Designing a minibinder against a folate pathway enzyme

The binder covers a patch of the target where helices lie beside beta strands and their adjoining loops, presenting a mix of hydrophobic and charged side chains. The target is 2-amino-4-hydroxy-6-hydroxymethyldihydropteridine diphosphokinase from a candidate division TA06 bacterium, and the binder is a 67-residue minibinder that meets it mainly through three strands.

Target sequence: MDEEVAYLGLGTNIGDRLNNLIDAKSRLKSIPGIRLQKTSSVYETEPAGMSVANSFLNAAFSVMTSLSPHQLLYSLQGLESDMGRQKGMKMEPRIMDVDLLMYGSFRIQEEDLIVPHPRMHQRRFVLVPLCEIAPEAVHPVLARKVRDILLELGDEDGVRFYSEFPLKDIGER

Starting binder sequence: MEEILTLEELKEFAKSKGFRLIQLADGNFFLLKKDGKGFVRPFVVESPKPPKKFFEDKFKELDKKLQ

Computed backbone of the complex, before any changes:
Amino acid sequence: MDEEVAYLGLGTNIGDRLNNLIDAKSRLKSIPGIRLQKTSSVYETEPAGMSVANSFLNAAFSVMTSLSPHQLLYSLQGLESDMGRQKGMKMEPRIMDVDLLMYGSFRIQEEDLIVPHPRMHQRRFVLVPLCEIAPEAVHPVLARKVRDILLELGDEDGVRFYSEFPLKDIGER
Amino acid sequence: MEEILTLEELKEFAKSKGFRLIQLADGNFFLLKKDGKGFVRPFVVESPKPPKKFFEDKFKELDKKLQ
């Protein structure tokens, strides 16, 4: 069974943000059919608006996977759900967002699955961590390298270095 | 004559000038400037073995651009 490379975007702005990323990494590594390859540094993005107390932490991962794009998406949604919901609310806030950014050179446009992610090329909080680990990756719709897409964006969204990705999961360093 | 720094020396040199250096997977670099609010604005620098002077010139260019 052949493997494909997939790129994931992670974001969290609730609770212990750094620990949420560590927990998400650990959970991702336990999913059958997924082999974590690279993790980016952790970046902090201020939301537009009135409060800096709810800034996001963002990272990007690359994985090798034998899961189909749909199976991978389903697994990521399960990971998000398992990490936390606040009971009693219809639209429960998530403590972790995990986006499927790209899956090899695939182009998929379905109601429940769009790959490459439809807005990744407009988001510095996605492109900065992704460019760190995969600057040569080619966006299959734009036919351009991640590095080149990032270089052409303006500086309207603040993205700053927060830390290296924590090394609690020994073996990747 | 061009002085070549090790990666560790280059990171310390960048830090001394108010920048952070992060090596990308392809061997190029982010060169990031921390401003008064702690924001870092990544700039891609393409040079797999840059001399110290290349970075000196780049730091001056970016400081001018960011001021």

Every structure and every verdict on binding here comes from computation, not experiment. Each design is ranked against the parent sequence, meaning the best design so far. Mutations are always in the binder, and residues numbered above 67 always belong to the target.

1. Problem: Binder Ile22 lies against target Glu132 and Phe161, while binder Asn28 only grazes Arg147. Where does a design with I22K and N28L stand relative to the starting sequence? Solution: It is predicted to be ahead, and becomes the parent sequence. Lys22 forms a salt bridge with Glu132, and Leu28 rests on Pro135 and Arg147. Binder Arg20 also gains a salt bridge to Glu164, although Ala25 loses its backbone hydrogen bond. Charge pairing and added packing may both help, but their shares cannot be separated.

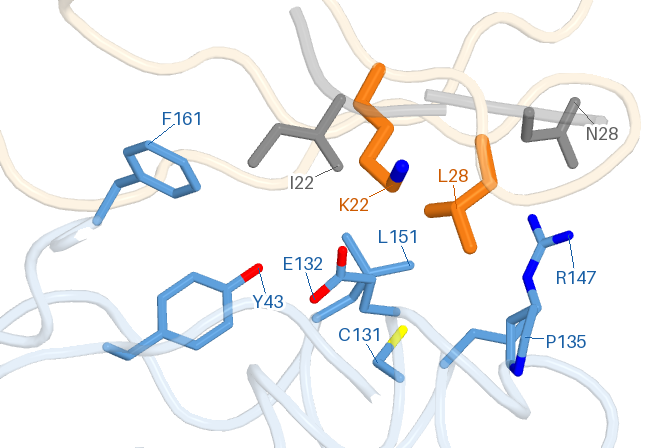
I22K and N28L, with old side chains in gray, new ones in orange, and target residues including Glu132, Pro135 and Arg147 in blue. Throughout, dashed lines are the polar contacts of just the one model drawn; the description keeps to bonds found in a majority of the models.

2. Problem: Binder Arg20, on the first strand, touches target Phe161 and pairs with Glu164. Should we expect R20S to leave binding intact, or change it? Solution: Expect a change for the worse. Ser20 makes no lasting contact, probably because it is too short and lacks the charge to engage the glutamate. The arginine stays.

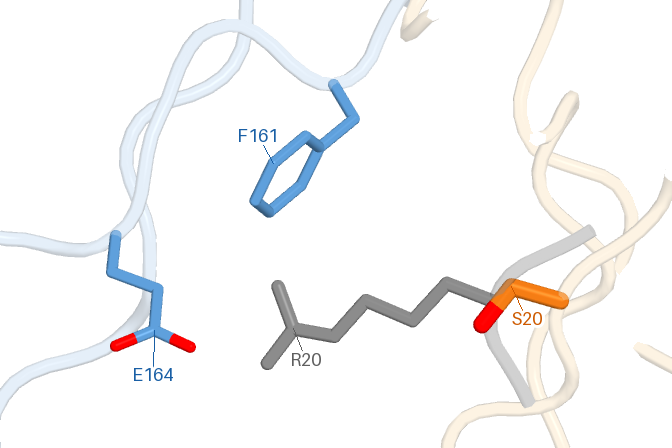
R20S, shown with target Phe161 and Glu164.

3. Problem: Further along that strand, binder Leu24 sits against target Cys131 and Glu132. Would L24A hurt how the binder sticks? Solution: Yes, it is predicted to hurt. Ala24 hardly reaches either residue. New contacts by binder Lys22 and Ala25 apparently cannot replace the leucine's cover of this helix, so Leu24 is kept.

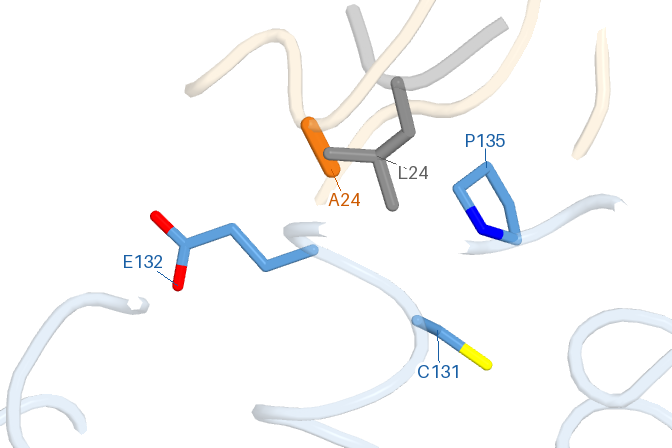
L24A, shown with target Cys131, Glu132 and Pro135.

4. Problem: Binder Phe30, on the second strand, contacts target Val128, Cys131, Glu132 and Leu150. Binder Phe39, on the third, meets Gly158 and Arg160. Where do F30Y and F39P leave the design? Solution: About level with the parent sequence in predicted binding, and neither is carried forward. Tyr30 keeps Val128 and Leu150 and hydrogen bonds to the Val128 backbone, while Pro39 only skims the target. Gains may offset losses, or both positions may simply be tolerant.

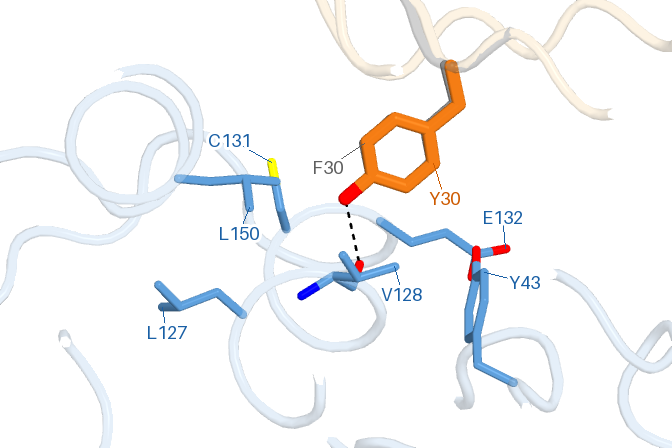
F30Y, shown with target residues including Val128, Cys131 and Leu150.

5. Problem: Binder Gly36 lies in a loop, in faint contact with target Arg160 and Phe161. Should G36S change binding or leave it alone? Solution: It is predicted to change it greatly for the better, giving a new parent sequence. Ser36 has no steady contact of its own, but the binder shifts its pose. Binder Val40 gains a backbone-to-backbone hydrogen bond with Phe161, the backbone of binder Asp26 bonds to Arg147, and binder Phe30 gains target Tyr43 while losing Leu150. Serine is less flexible than glycine, so it may act indirectly by favoring a loop shape that seats the strands better.

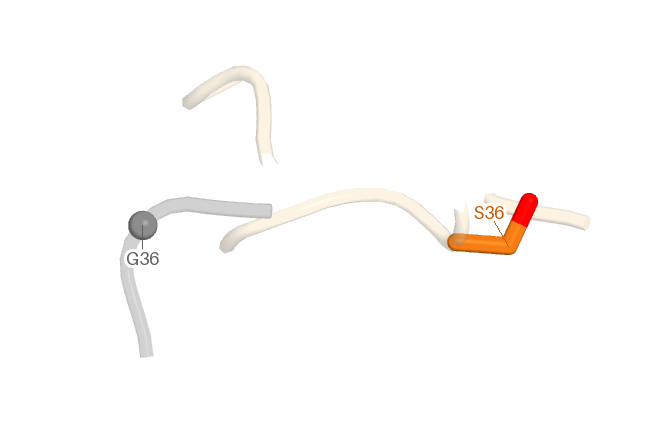
G36S, with the old binder laid onto the new pose and no target residue near enough to draw.

6. Problem: Binder Leu28 rests on target Pro135 and Arg147, and binder Val40 holds Phe161 through packing and a backbone hydrogen bond. Would L28Y with V40T hurt? Solution: Yes, predicted binding falls, and the parent sequence stands. Tyr28 adds a hydrogen bond to Glu136 and Thr40 keeps both links to Phe161, but binder Asp26 and Glu46 lose their bonds to Arg147. The larger ring may disturb that arginine, or polar threonine may suit Phe161 less well.

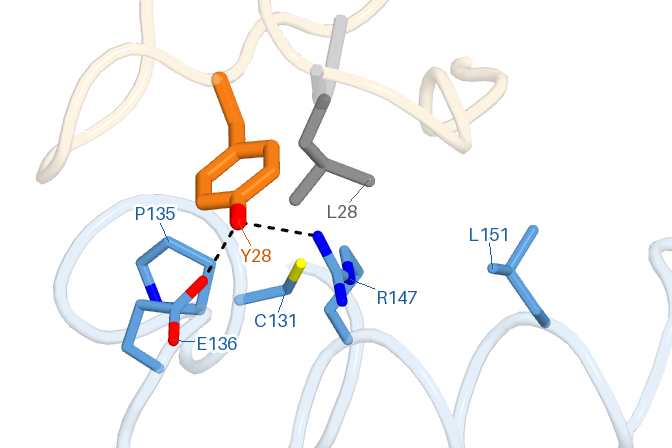
L28Y, shown with target residues including Pro135, Glu136 and Arg147.

7. Problem: Binder Leu24 covers target Cys131 and Glu132, and binder Asp26, in a loop, bonds to Arg147 through its backbone. How does a design with L24F and D26W compare with the parent sequence? Solution: It is computed to fall far behind, and is set aside. Phe24 keeps Glu132 but loses Cys131, and Trp26 offers only the same backbone bond. The bulky rings probably fit poorly, though neither can be singled out.

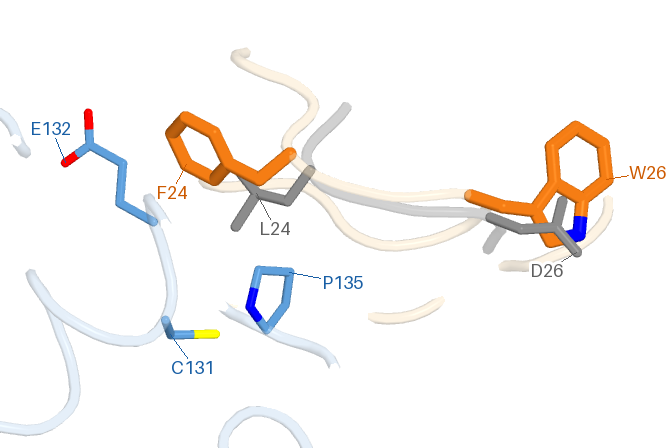
L24F and D26W, shown with target Cys131, Glu132 and Pro135.

8. Problem: Binder Glu46, on the third strand, forms a salt bridge with target Arg147 and touches Leu151, but sits near the like charge of Asp148. Should we expect E46W to leave binding intact? Solution: No, the predicted change is for the worse, so Glu46 remains. Trp46 lies against Arg147 and Leu151, and binder Asp26 loses its backbone bond. Giving up a polar partner for the arginine seems to cost more than removing the repulsion saves.

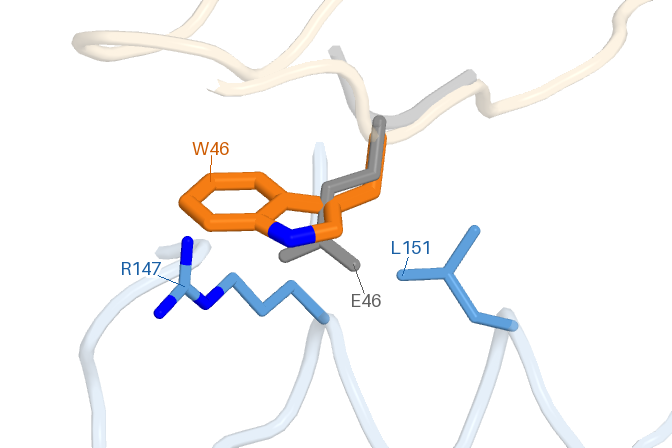
E46W, shown with target Arg147 and Leu151.

9. Problem: On the same strand, binder Val44 touches target Leu150. Would V44M weaken the binder's hold? Solution: Yes, it is modelled to weaken it, and the valine stays. Met44 reaches Cys131, Arg147, Leu150 and Leu151, yet elsewhere the binder loses contacts with target Tyr43 and Val159. The longer side chain may nudge the sheet out of place, so more contacts at one position need not mean a better interface.

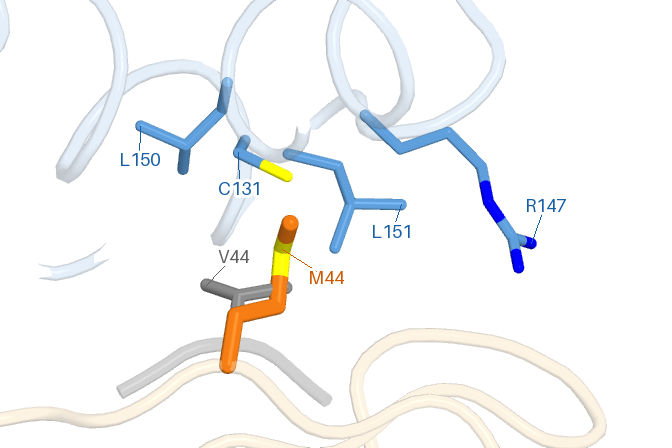
V44M, shown with target Cys131, Arg147, Leu150 and Leu151.

10. Problem: Binder Leu28 meets target Pro135 and Arg147, while Lys65, on the binder's second helix, pairs with Asp155. Where does L28Y with K65A rank? Solution: Far behind the parent sequence in the prediction, so both are dropped. Tyr28 leaves Pro135 and hydrogen bonds to Asp148, Ala65 has no stable contact, and binder Glu46 again loses its salt bridge. That repeated loss casts suspicion on the tyrosine, and removing the lysine's charge pair plausibly adds to the damage.

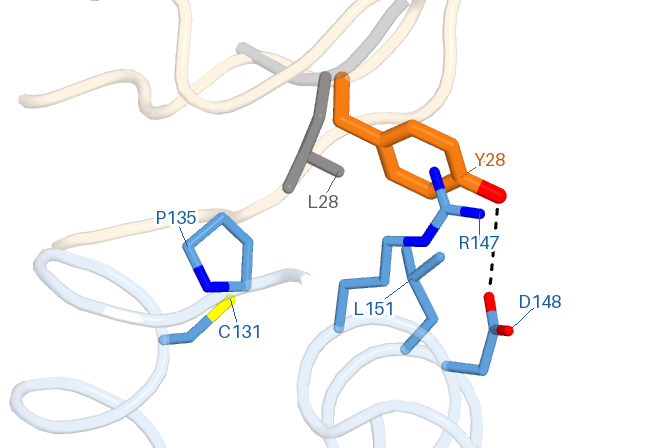
L28Y, shown with target residues including Pro135, Arg147 and Asp148.

11. Problem: Consider binder Glu46 again, paired with target Arg147, touching Leu151 and close to Asp148. Should E46Q alter binding? Solution: It is expected to leave it about intact, and the parent sequence is unchanged. Gln46 hydrogen bonds to Arg147 and still touches Leu151. A neutral polar partner seems sufficient, perhaps because relief from Asp148 balances the lost salt bridge.

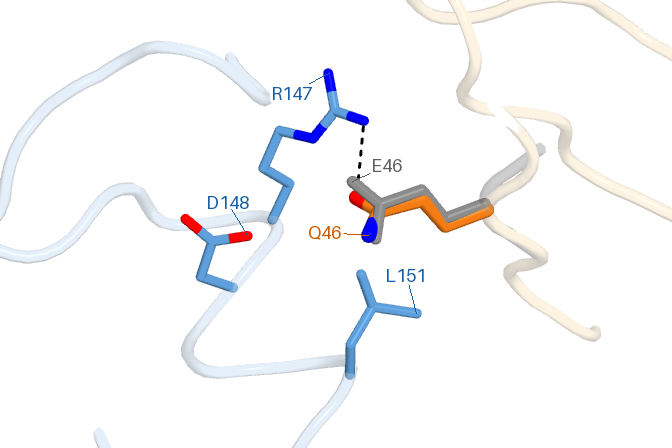
E46Q, shown with target Arg147, Asp148 and Leu151.

12. Problem: Binder Phe39 leans on target Arg160, and binder Glu46 engages Arg147 and Leu151. Would F39V with E46I hurt? Solution: Yes, it is predicted to hurt badly, and neither is kept. The binder cannot be placed reliably on the target, so there are no contacts to interpret. Isoleucine's side chain cannot hydrogen bond to Arg147, which may matter, but F39V could also contribute.

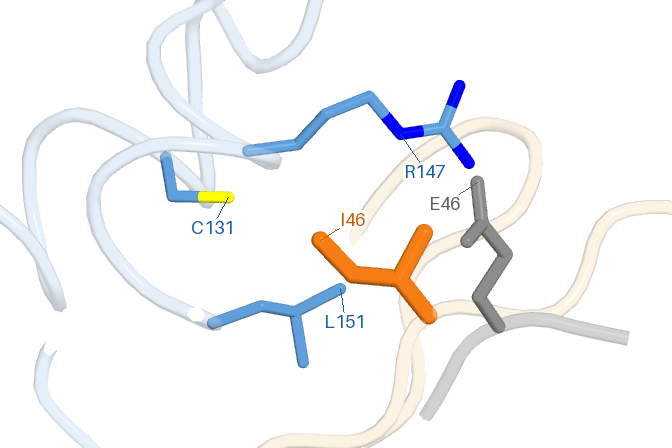
E46I, shown with target Cys131, Arg147 and Leu151.

13. Problem: Binder Val40 nestles against target Phe161 and bonds to its backbone, while binder Glu46 pairs with Arg147. Where does V40A with E46W stand? Solution: Its predicted binding is far behind that of the parent sequence, which is retained. Ala40 keeps the backbone bond but loses the packing, Trp46 again lies on Arg147 and Leu151, and binder Arg20 parts from Glu164. Since E46W alone costs less, the valine's side chain probably matters in its own right.

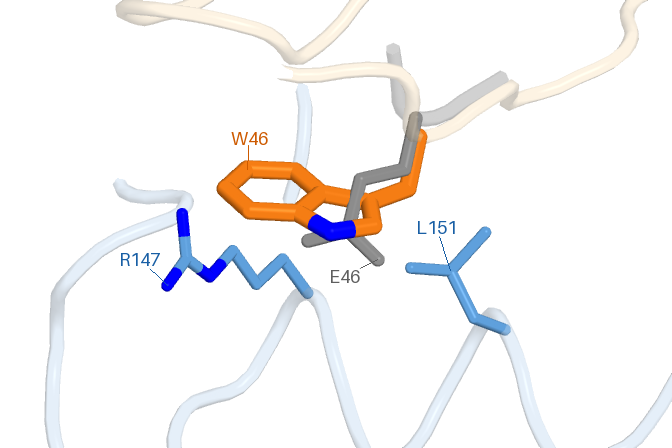
E46W in the design that also carries V40A, shown with target Arg147 and Leu151.

14. Problem: The ring of binder Phe39 lies along target Arg160. Should we expect F39D to change binding? Solution: No, computed binding stays about the same, and Phe39 is retained. Asp39 still touches Arg160 but forms no salt bridge, despite the opposite charges. This position does not appear to need an aromatic ring.

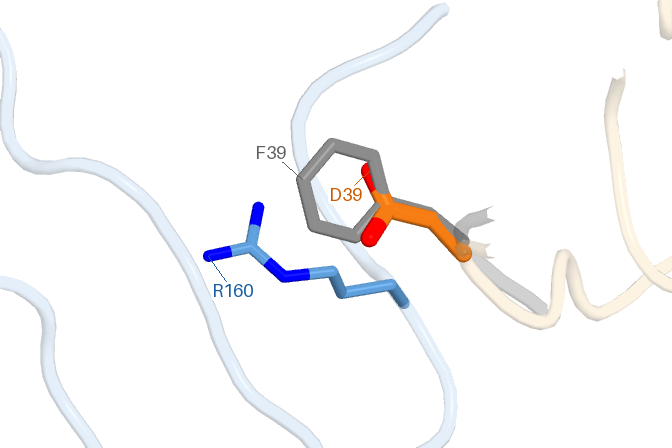
F39D, shown with target Arg160.

15. Problem: Binder Leu24 contacts target Cys131 and Glu132, and its neighbor Ala25 touches Pro135. Would L24R with A25Q hurt how the binder sticks? Solution: Yes, severely, according to the prediction, and the design is set aside. No trustworthy pose emerges, so contacts cannot explain the result. Long polar side chains may be unwelcome where leucine and alanine fit closely, even with an acidic residue nearby.

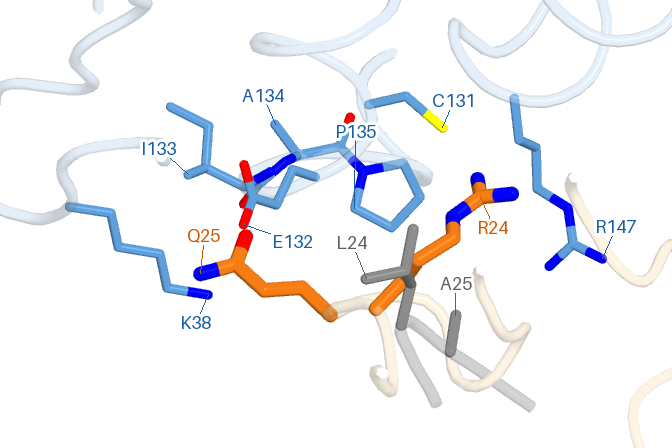
L24R and A25Q laid onto the parent's pose, with target residues including Cys131, Glu132 and Pro135.

16. Problem: Binder Phe30 now sits against target Tyr43 and Val128, while binder Arg41, on the third strand, just brushes Asp155. Where do F30M and R41V place the design? Solution: Ahead in predicted binding, so both enter the parent sequence. Met30 keeps only target Tyr43, and Val41 makes no consistent contact, so the contacts do not explain the gain. Valine may stabilize the strand, or flexible methionine may settle more easily, but neither mutation is tested alone.

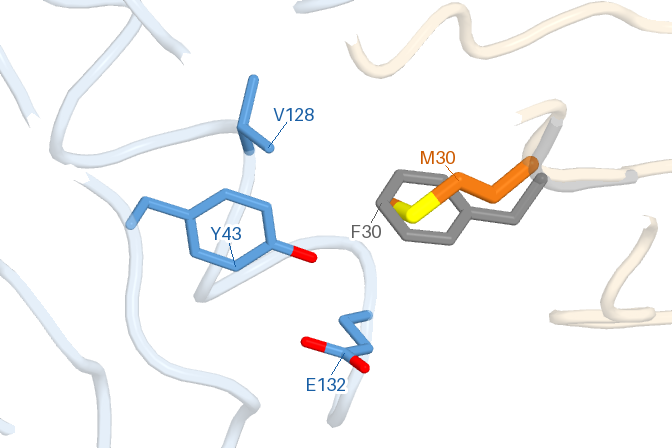
F30M, shown with target Tyr43, Val128 and Glu132.

17. Problem: Binder Asp26 reaches target Arg147 through a backbone hydrogen bond. Should D26E preserve binding or change it? Solution: It is predicted to roughly preserve it, and Asp26 stays. Glu26 keeps the charge but only grazes Arg147, which suggests that this backbone bond is not essential.

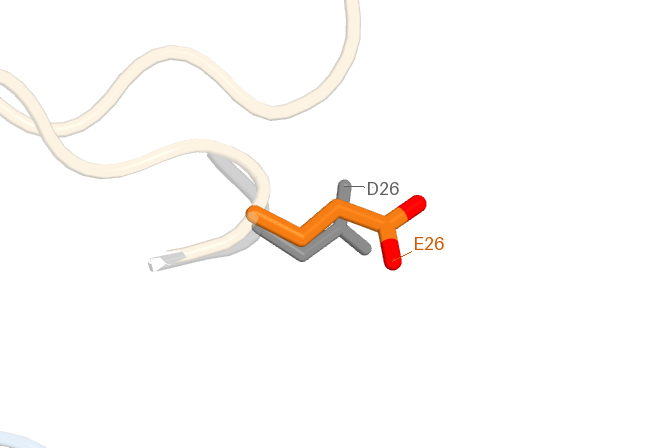
D26E, with no target residue close enough to draw.

18. Problem: Binder Leu32, on the second strand, rests against target Phe161. Would L32F hurt? Solution: No, the prediction shows no real effect, and the leucine is kept. Phe32 also meets Phe161, while binder Met30 loses touch with target Tyr43. There seems to be room for a ring here, but no net benefit.

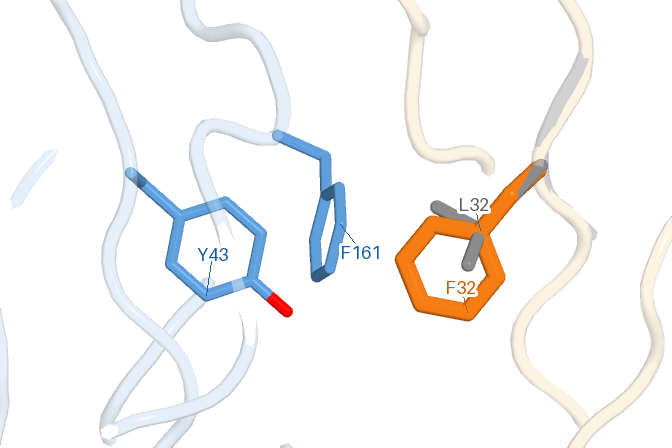
L32F, shown with target Tyr43 and Phe161.

19. Problem: Binder Pro51 lies in a loop with no steady target contact. Where does P51S stand relative to the parent sequence? Solution: It is predicted to be ahead, and is carried forward. Ser51 makes no steady contact either, although binder Lys22 gains a salt bridge to Glu164. Releasing the proline's backbone constraint may let the binder adjust, so any effect is probably indirect.

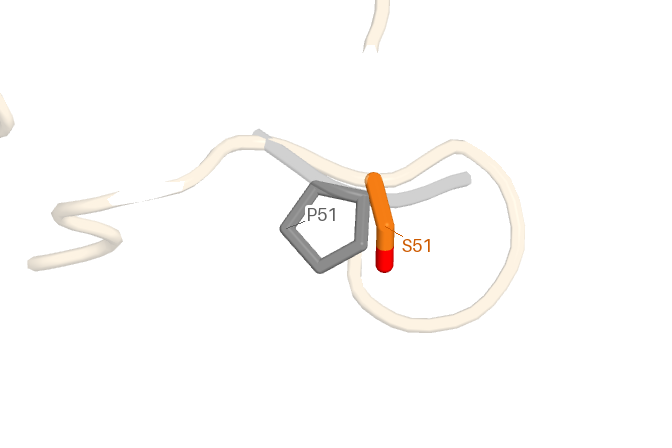
P51S, with no target residue near enough to be shown.

The best design overall carries I22K, N28L, F30M, G36S, R41V and P51S. It ranks far above the start in predicted binding, and its interface is modelled with confidence.

Final binder sequence: MEEILTLEELKEFAKSKGFRLKQLADGLFMLLKKDSKGFVVPFVVESPKPSKKFFEDKFKELDKKLQ

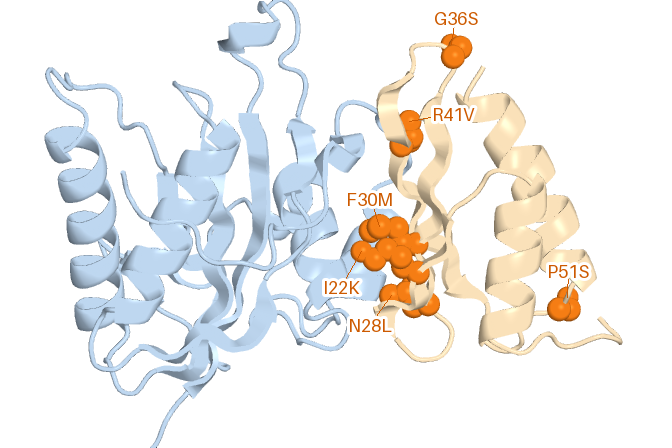
The whole final complex, with the target in pale blue, the binder in pale orange, and side chains that differ from the start as orange spheres.

What, then, does this target want from a binder? The predictions favor a sheet bearing moderately sized aliphatic side chains: binder Leu24 on target Cys131 and Glu132, Leu28 against Arg147, Val44 on Leu150, and Val40 on Phe161, where the two backbones also hydrogen bond. Around these they favor complementary polar groups, with binder Arg20 and Lys22 facing Glu164 and Glu132, probably Lys65 facing Asp155, and glutamate or glutamine at binder position 46 facing Arg147.

The predictions also favor serine at binder loop positions 36 and 51, although neither holds the target directly, and Met30 together with Val41. There is some latitude elsewhere in the binder, since position 26 accepts glutamate, 32 accepts phenylalanine and 39 accepts aspartate.

They argue against shortening binder Arg20, Leu24 or Val40, lengthening Val44 to methionine, or placing a hydrophobic side chain at position 46. On the less certain evidence of paired mutations, they also disfavor phenylalanine or arginine at binder position 24 and tyrosine at 28.